Q: What is the target?

A: It is a BAR domain-containing protein from a Dehalococcoidia bacterium, possibly just one domain of the full protein.

Q: Here is the target sequence: MPEIIQRSLVDLALNNLTSGLDKNLAGLKSSTGGAWNRLTEARKAAKKNRDNLYDAADSDRKKKRDAEVAAYKGESGKPDAPSYDSHQQKLDSIDDAYKVKKKEADESFDKDCTEAENEFREKSKEYIATYVKNVNTTLETFQAAHP

And here is the starting minibinder, 66 residues long: MSKKEKKKKGAKKILANELNKSAKKIEDWIDDIVENDGDPKDDILKELIKLLEDFAEELKKKVKKL

In silico complex, binder last:
């Protein structure tokens, strides 16, 4: 084989190796970067949802407590007026419901973050496995051209 | 050295160089992640960095077997 043709075949094989490794790494960076951005956005969305649920719970608690206070004052002095103890039990029940709502918001936040984190783990493992396979194929192709 | 042996030795050098370059690029990417996304307490980020480190080391091991 003429020396010029032999150099051209070596140059082509080197270019294919370099291009294959560079393309596969760029693909991994792009796919993994996308997955990371989706995780970041999912975490932000989960936090916003929890903040909204907290605000709704705070507003609901305030509304229900204010209504009970007004009702208790409005019945003062009447023959069937509720007792102070009954009034306090209603306020405590409102506060207990409020605590439950915030706990449920926290549990939903943890669930949403865990799901998003697991998706990132699954996708990053998938992308790395694909990259490893493609690198091995690229290396084997180069080695077969140079036994 | 025969012509076949020179070609094989040259190919091994090329492969070693390209594998080391790829490992270096992965290590640089890890450094970029740490500098730019870098809450060191984020367990998911730590897991990603570990996976990339393990793969960079695997490439370096392939170089040693050439």
């Amino acid at each position: 084989m003429p020396e010029i043709i032999q150099r051209s075949l070596v140059d082509l094989a080197l270019n294919n190796l370099t291009s294959g490794l560079d393309k596969n790494l760029a693909g991994l960076k792009s796919s993994t970067g996308g997955a990371w951005n989706r995780l970041t956005e999912a975490r932000k969305a989960a936090k916003k949802n929890r903040d909204n649920l907290y605000d709704a719970a705070d507003s609901d608690r305030k509304k229900k407590r204010d209504a009970e206070v007004a009702a208790y004052k409005g019945e003062s002095g009447k023959p069937d007026a509720p007792s102070y103890d009954s009034h306090q039990q209603k306020l405590d029940s409102i506060d207990d419901a409020y605590k439950v709502k915030k706990k449920e918001a926290d549990e939903s936040f943890d669930k949403d973050c865990t799901e998003a984190e697991n998706e990132f783990r699954e996708k990053s493992k998938e992308y790395i496995a694909t990259y490893v396979k493609n690198v091995n194929t690229t290396l084997e192709t180069f080695q077969a051209a140079h036994p | 050295m025969s012509k076949k042996e020179k070609k094989k030795k040259g190919a091994k050098k090329i492969l070693a160089n390209e594998l080391n370059k790829s490992a270096k690029k992965i290590e640089d990417w890890i450094d970029d992640i740490v500098e730019n996304d870098g809450d060191p307490k984020d367990d998911i980020l730590k897991e990603l960095i570990k996976l990339l480190e393990d793969f960079a080391e695997e490439l370096k091991k392939k170089v040693k077997k050439l």

Where is the site?

A: The binder's two helices lie along a largely hydrophobic, helical surface, running from target L17 and F142 at one end to W36 and F120 at the other. Every structure and binding outcome here is computed rather than measured. Each design is compared with the template, meaning the best design so far.

Q: I'm curious whether E18→W + W29→G leaves the target bound more firmly than the starting template does.

A: No, far less firmly, by prediction. Binder E18 touches target L14 and L17 and hydrogen-bonds to T18, while binder W29 covers target L25, L28, K29 and T32. The variant has no reliable placement, and the blame can't be divided between its mutations.

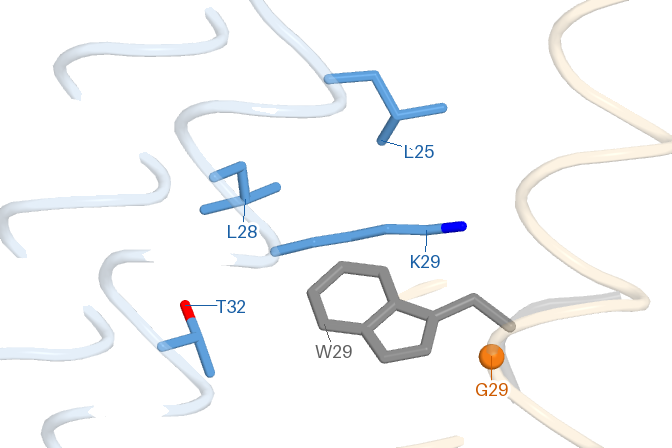
W29→G overlaid on the template's pose, with the old side chain gray, the new residue orange, and target L25, L28, K29 and T32 blue. Each close-up shows one of several predicted models, with close polar atoms joined by dashes; the text counts only contacts that most of the models share.

Q: Should E18→F + W29→F be considered a downgrade from the template?

A: Yes, a large predicted downgrade. The binder sits differently, and neither phenylalanine keeps a lasting hold on the target. An aromatic ring at binder position 29 is not enough to preserve the interface in this combination.

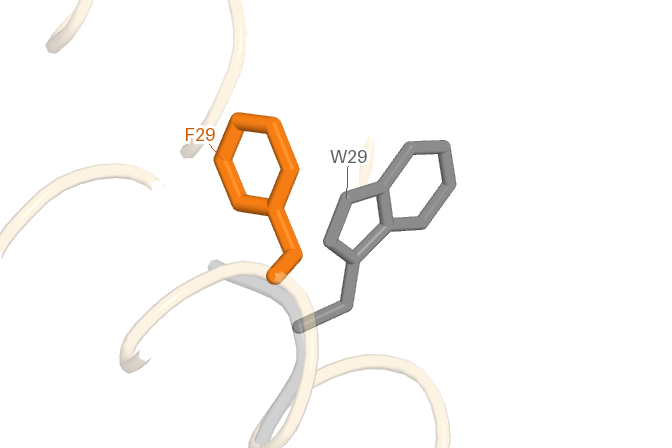
W29→F, with the template overlaid on the new pose.

Q: Could K12→D + L15→I weaken the interaction?

A: Unlikely; it is predicted to strengthen it, and this design becomes the template. Binder I15 keeps the leucine's contacts with target F142 and Q143 but trades L17 for L139, so its branching may fit this hydrophobic patch better. Binder residue 12 makes no consistent contact before or after, though neither mutation can be credited alone.

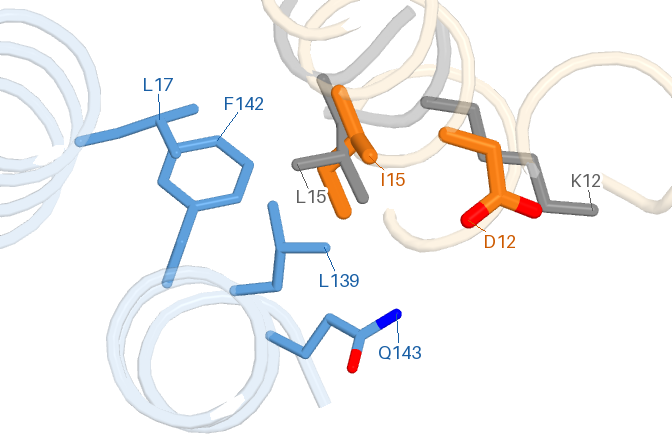
K12→D + L15→I, with target L17, L139, F142 and Q143.

Q: Evaluate the effect of E18→F on affinity.

A: Predicted affinity decreases sharply. Binder E18 rests against target L17 in this template, and with phenylalanine no convincing complex forms. A bulky ring may fit poorly where a flexible, polar side chain sits, which could also contribute to the earlier losses involving this position.

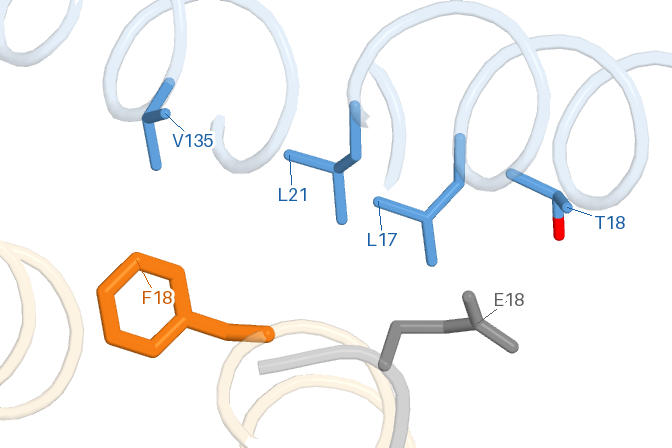
E18→F overlaid on the template's pose, with target L17, T18, L21 and V135.

Q: S22→K: good idea or bad idea for binding?

A: Bad idea; modelled binding drops steeply. Binder S22 only grazes target L21 and Y131, and with lysine the binder's placement becomes uncertain. A long, charged side chain probably has too little room against these largely nonpolar neighbours.

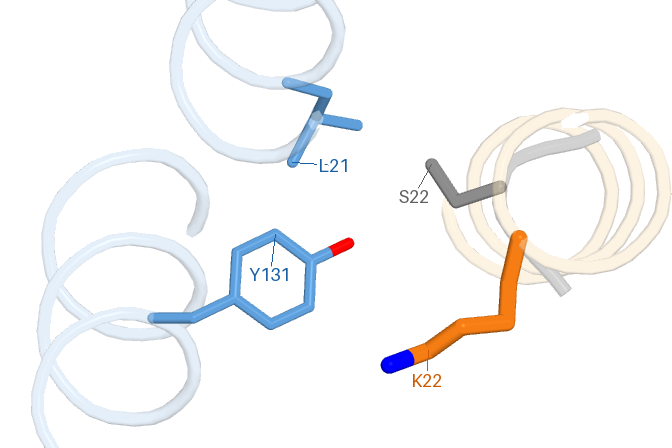
S22→K overlaid on the template's pose, with target L21 and Y131.

Q: Tag L45→F as better, worse or a tie.

A: A predicted tie, so the template keeps L45. Either side chain leans on target W36. Elsewhere, binder E18 gains a hydrogen bond to target T18, and binder L51 and F55 reach target S124 and I128 respectively, without any clear benefit.

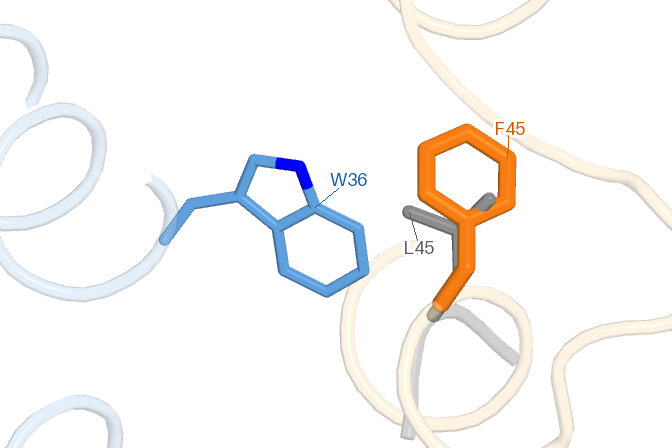
L45→F, with target W36.

Q: Does W29→E leave the target bound more firmly than the template does?

A: No, it is expected to be held much less firmly. Binder W29 spreads over target L28, K29 and T32, whereas the glutamate variant finds no dependable pose. The broad ring seems to matter more than any charge pairing that target K29 might offer.

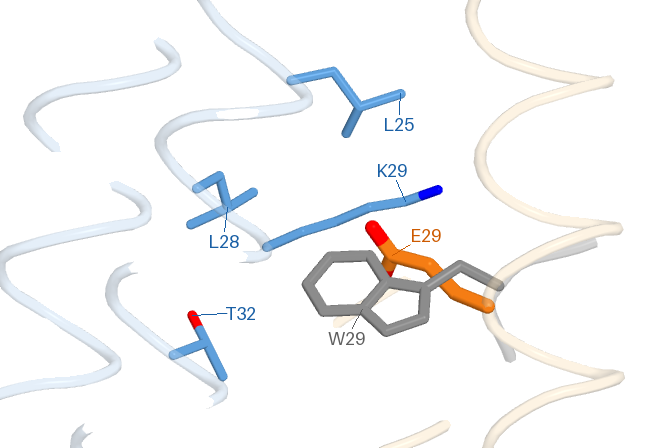
W29→E overlaid on the template's pose, with target L25, L28, K29 and T32.

Q: Would L48→H count as a downgrade?

A: No, essentially a lateral move in the predictions, and L48 stays. Histidine keeps the leucine's contacts with target T32 and F120 and adds a hydrogen bond to target S124, while binder E18 gains one to target T18. The new bonding may merely offset the cost of burying a more polar side chain.

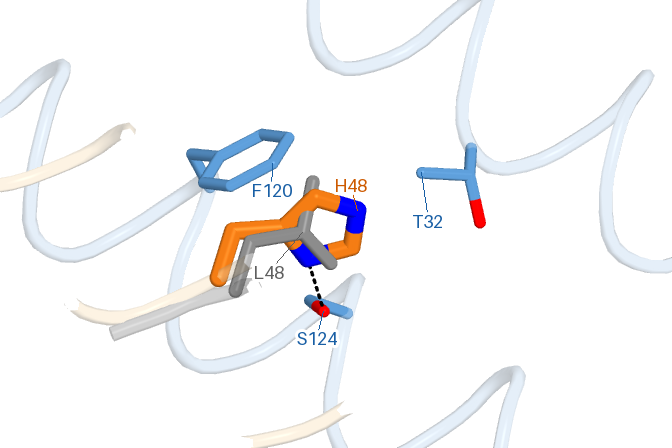
L48→H, with target T32, F120 and S124.

Q: Could D12→I weaken the interaction?

A: Yes, it is predicted to weaken it greatly. Neither residue has a persistent target contact, yet the binder shifts and its I15 loses target L139. Direct contacts don't explain this. Position 12 may simply suit a charged residue, such as aspartate or the starting lysine, better than a hydrophobic one.

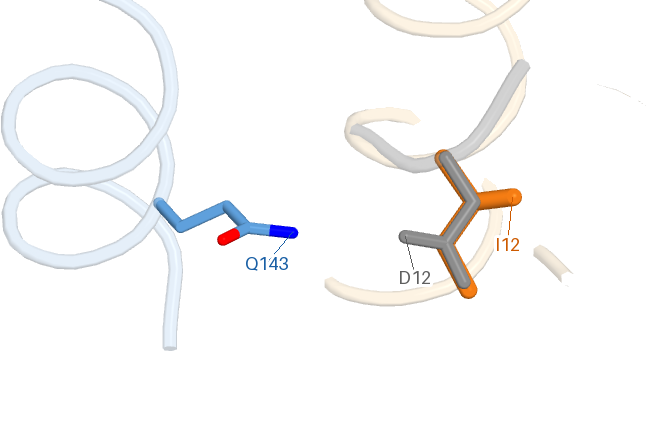
D12→I, with target Q143.

Q: What is the effect of K25→R + I26→N on affinity?

A: Computed affinity falls a long way. Binder R25 preserves the salt bridge to target D22 and the contact with target L25, and binder N26 brushes target L25 and Y131 as the isoleucine does. Binder K62 loses target L139, but the contacts explain little. Asparagine might destabilize the helix or the binder's core, although neither mutation is isolated.

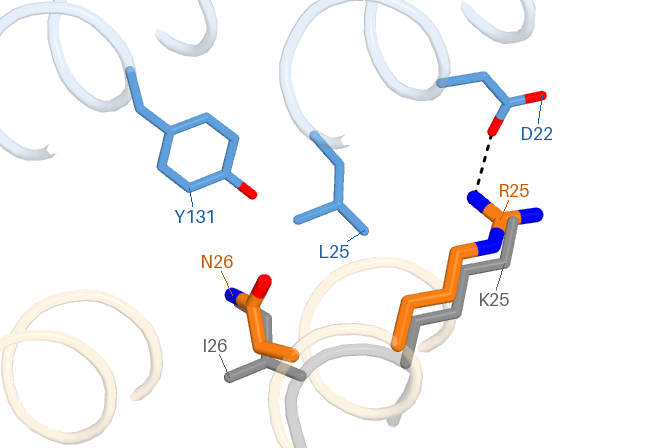
K25→R + I26→N, with target D22, L25 and Y131.

Q: L51→V: good idea or bad idea?

A: Neither, really. Predicted binding holds steady, and the template is unchanged. The smaller valine still reaches target I128, which seems sufficient here, even though binder I15 loses touch with target L139.

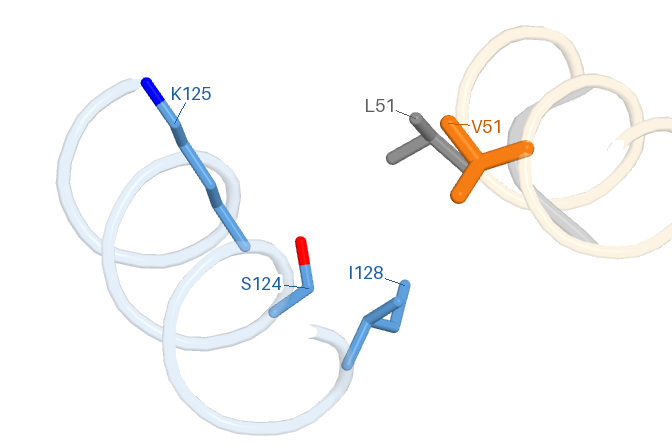
L51→V, with target S124, K125 and I128.

Q: Better, worse or a tie for L48→V?

A: Worse, by prediction. Binder L48 spans target T32 and F120, but valine reaches only F120, and a hydrogen bond gained between binder E18 and target T18 doesn't compensate. Since histidine keeps both contacts and ties, reach appears to be what this position needs.

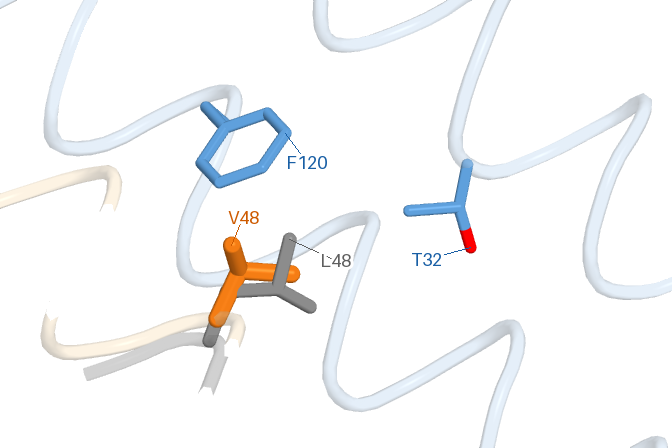
L48→V, with target T32 and F120.

Q: I wonder whether K4→R leaves the target bound more firmly.

A: No, about as firmly in the model, so K4 stays. Binder K4 only skims target P147, and arginine makes no regular contact. Swapping one positive side chain for another at this fringe seems to matter little.

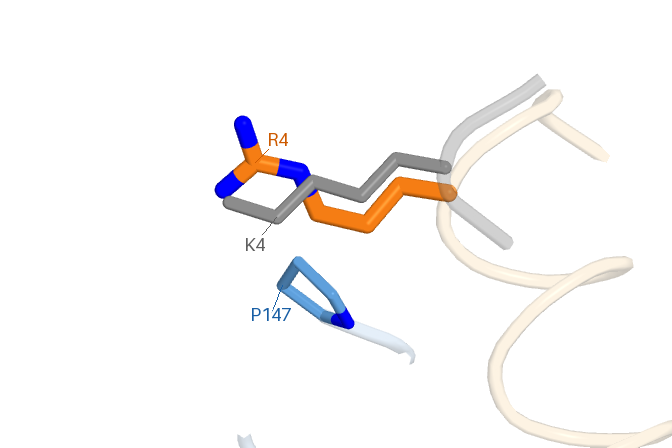
K4→R, with target P147.

Q: Is E18→W + I44→Y a downgrade from the template?

A: Yes, a severe predicted downgrade. Binder E18 meets target L17, and binder I44 nestles among target W36, L39, E117 and F120; the variant can't be placed with any certainty. Tyrosine may crowd that pocket, but an aromatic at position 18 could account for the loss by itself, given the result for E18→F.

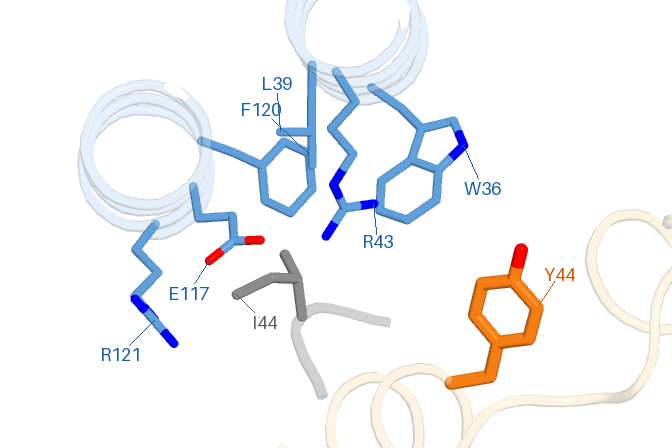
I44→Y overlaid on the template's pose, with target W36, L39, R43, E117, F120 and R121.

Q: Could D37→W weaken the interaction?

A: Unlikely; the prediction is a stronger one, and this design becomes the template. D37, in the binder's loop, has no stable contact with the target. Tryptophan lies against target T32, G33 and W36, with a backbone hydrogen bond to W36. Glycine's lack of a side chain probably leaves room for the flat ring. Binder E18 also gains its hydrogen bond to target T18, and binder L52 reaches target I128.

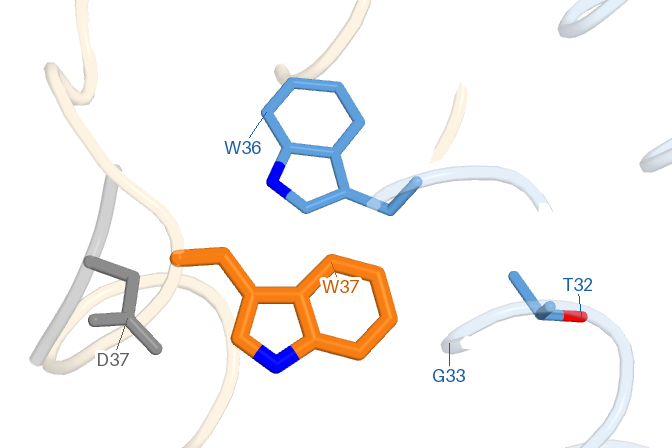
D37→W, with target T32, G33 and W36.

Q: Evaluate what I15→W + W29→Q does to affinity.

A: Expected affinity decreases greatly. Binder I15 fits against target L139, F142 and Q143, and binder W29 against target L28, K29 and T32, but the variant has no trustworthy pose. Losing the ring at 29 is a plausible cause, as with W29→E; extra bulk at 15 can't be judged separately.

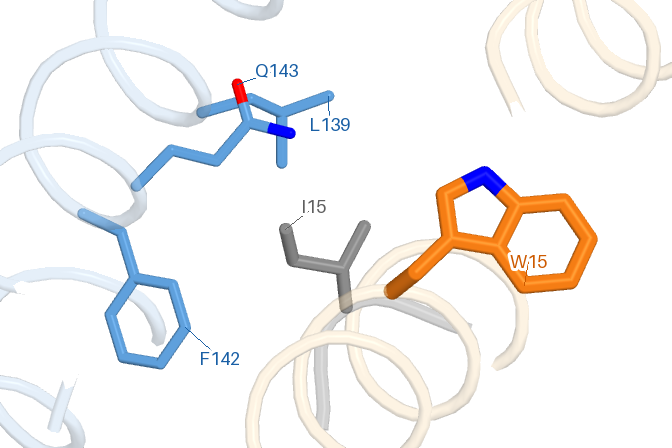
I15→W overlaid on the template's pose, with target L139, F142 and Q143.

Q: V34→R: good or bad for binding?

A: Neither; modelled binding stays about level, and V34 is kept. This position, late in the binder's first helix, doesn't consistently engage the target with either side chain, which probably explains why it tolerates such different chemistry.

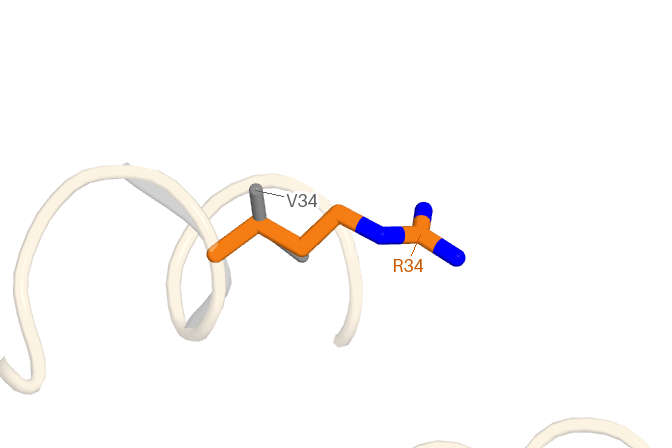
V34→R on the binder.

Q: Tag D43→P: better, worse or tie.

A: Tie, as computed, so D43 remains. Neither residue makes a sustained target contact. Proline often disrupts helices, but this one sits at the start of the binder's second helix, where it is probably easier to accommodate.

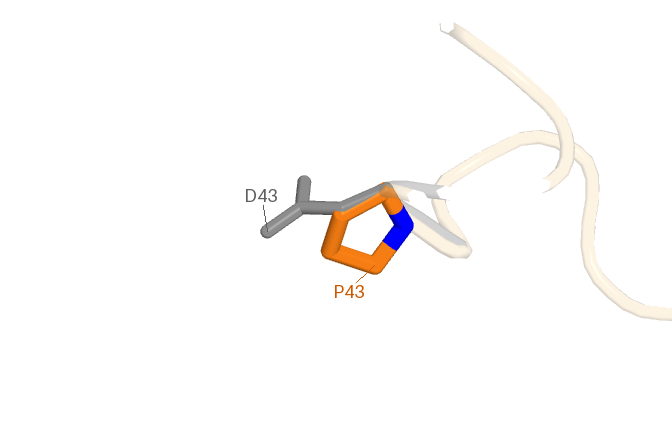
D43→P on the binder.

Q: Which design ranks best overall?

A: The one carrying K12→D + L15→I + D37→W. It is predicted to bind far better than the start, with a confidently modelled interface. Its sequence is: MSKKEKKKKGADKIIANELNKSAKKIEDWIDDIVENWGDPKDDILKELIKLLEDFAEELKKKVKKL

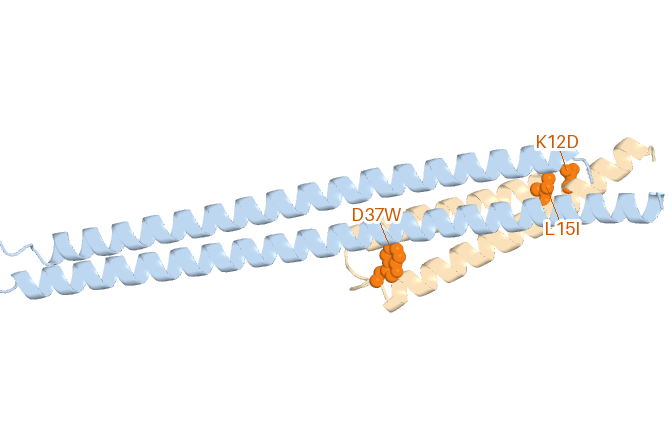
The whole final complex, with the target pale blue, the binder pale orange, and the side chains that differ from the start as orange spheres.

Q: What does this target want from a binder?

A: The predictions favor hydrophobic contact along the whole site. On the first helix, that means binder I15 against target L139 and F142, flanked by binder I14 and L19, and binder W29 over target L28, K29 and T32. In the loop, they favor binder W37 beside target G33 and W36.

On the second helix, binder I44 and L45 meet target W36, binder L51 and L52 meet target I128, and binder F55 meets target Y131 and V132. Position 45 tolerates phenylalanine and 51 tolerates valine, but 48 appears to need the reach of leucine or histidine.

Polar contacts accompany this packing in the best model. Binder E18 hydrogen-bonds to target T18, and binder K25, D42 and E47 form salt bridges with target D22, R43 and R121 respectively, though no design isolates the value of those bridges.

On the binder, the predictions argue against an aromatic at 18, lysine in place of the small S22, replacing W29, shortening L48 to valine, and the pair K25→R + I26→N. They also favor aspartate over isoleucine at 12, even though that position has no lasting contact with the target.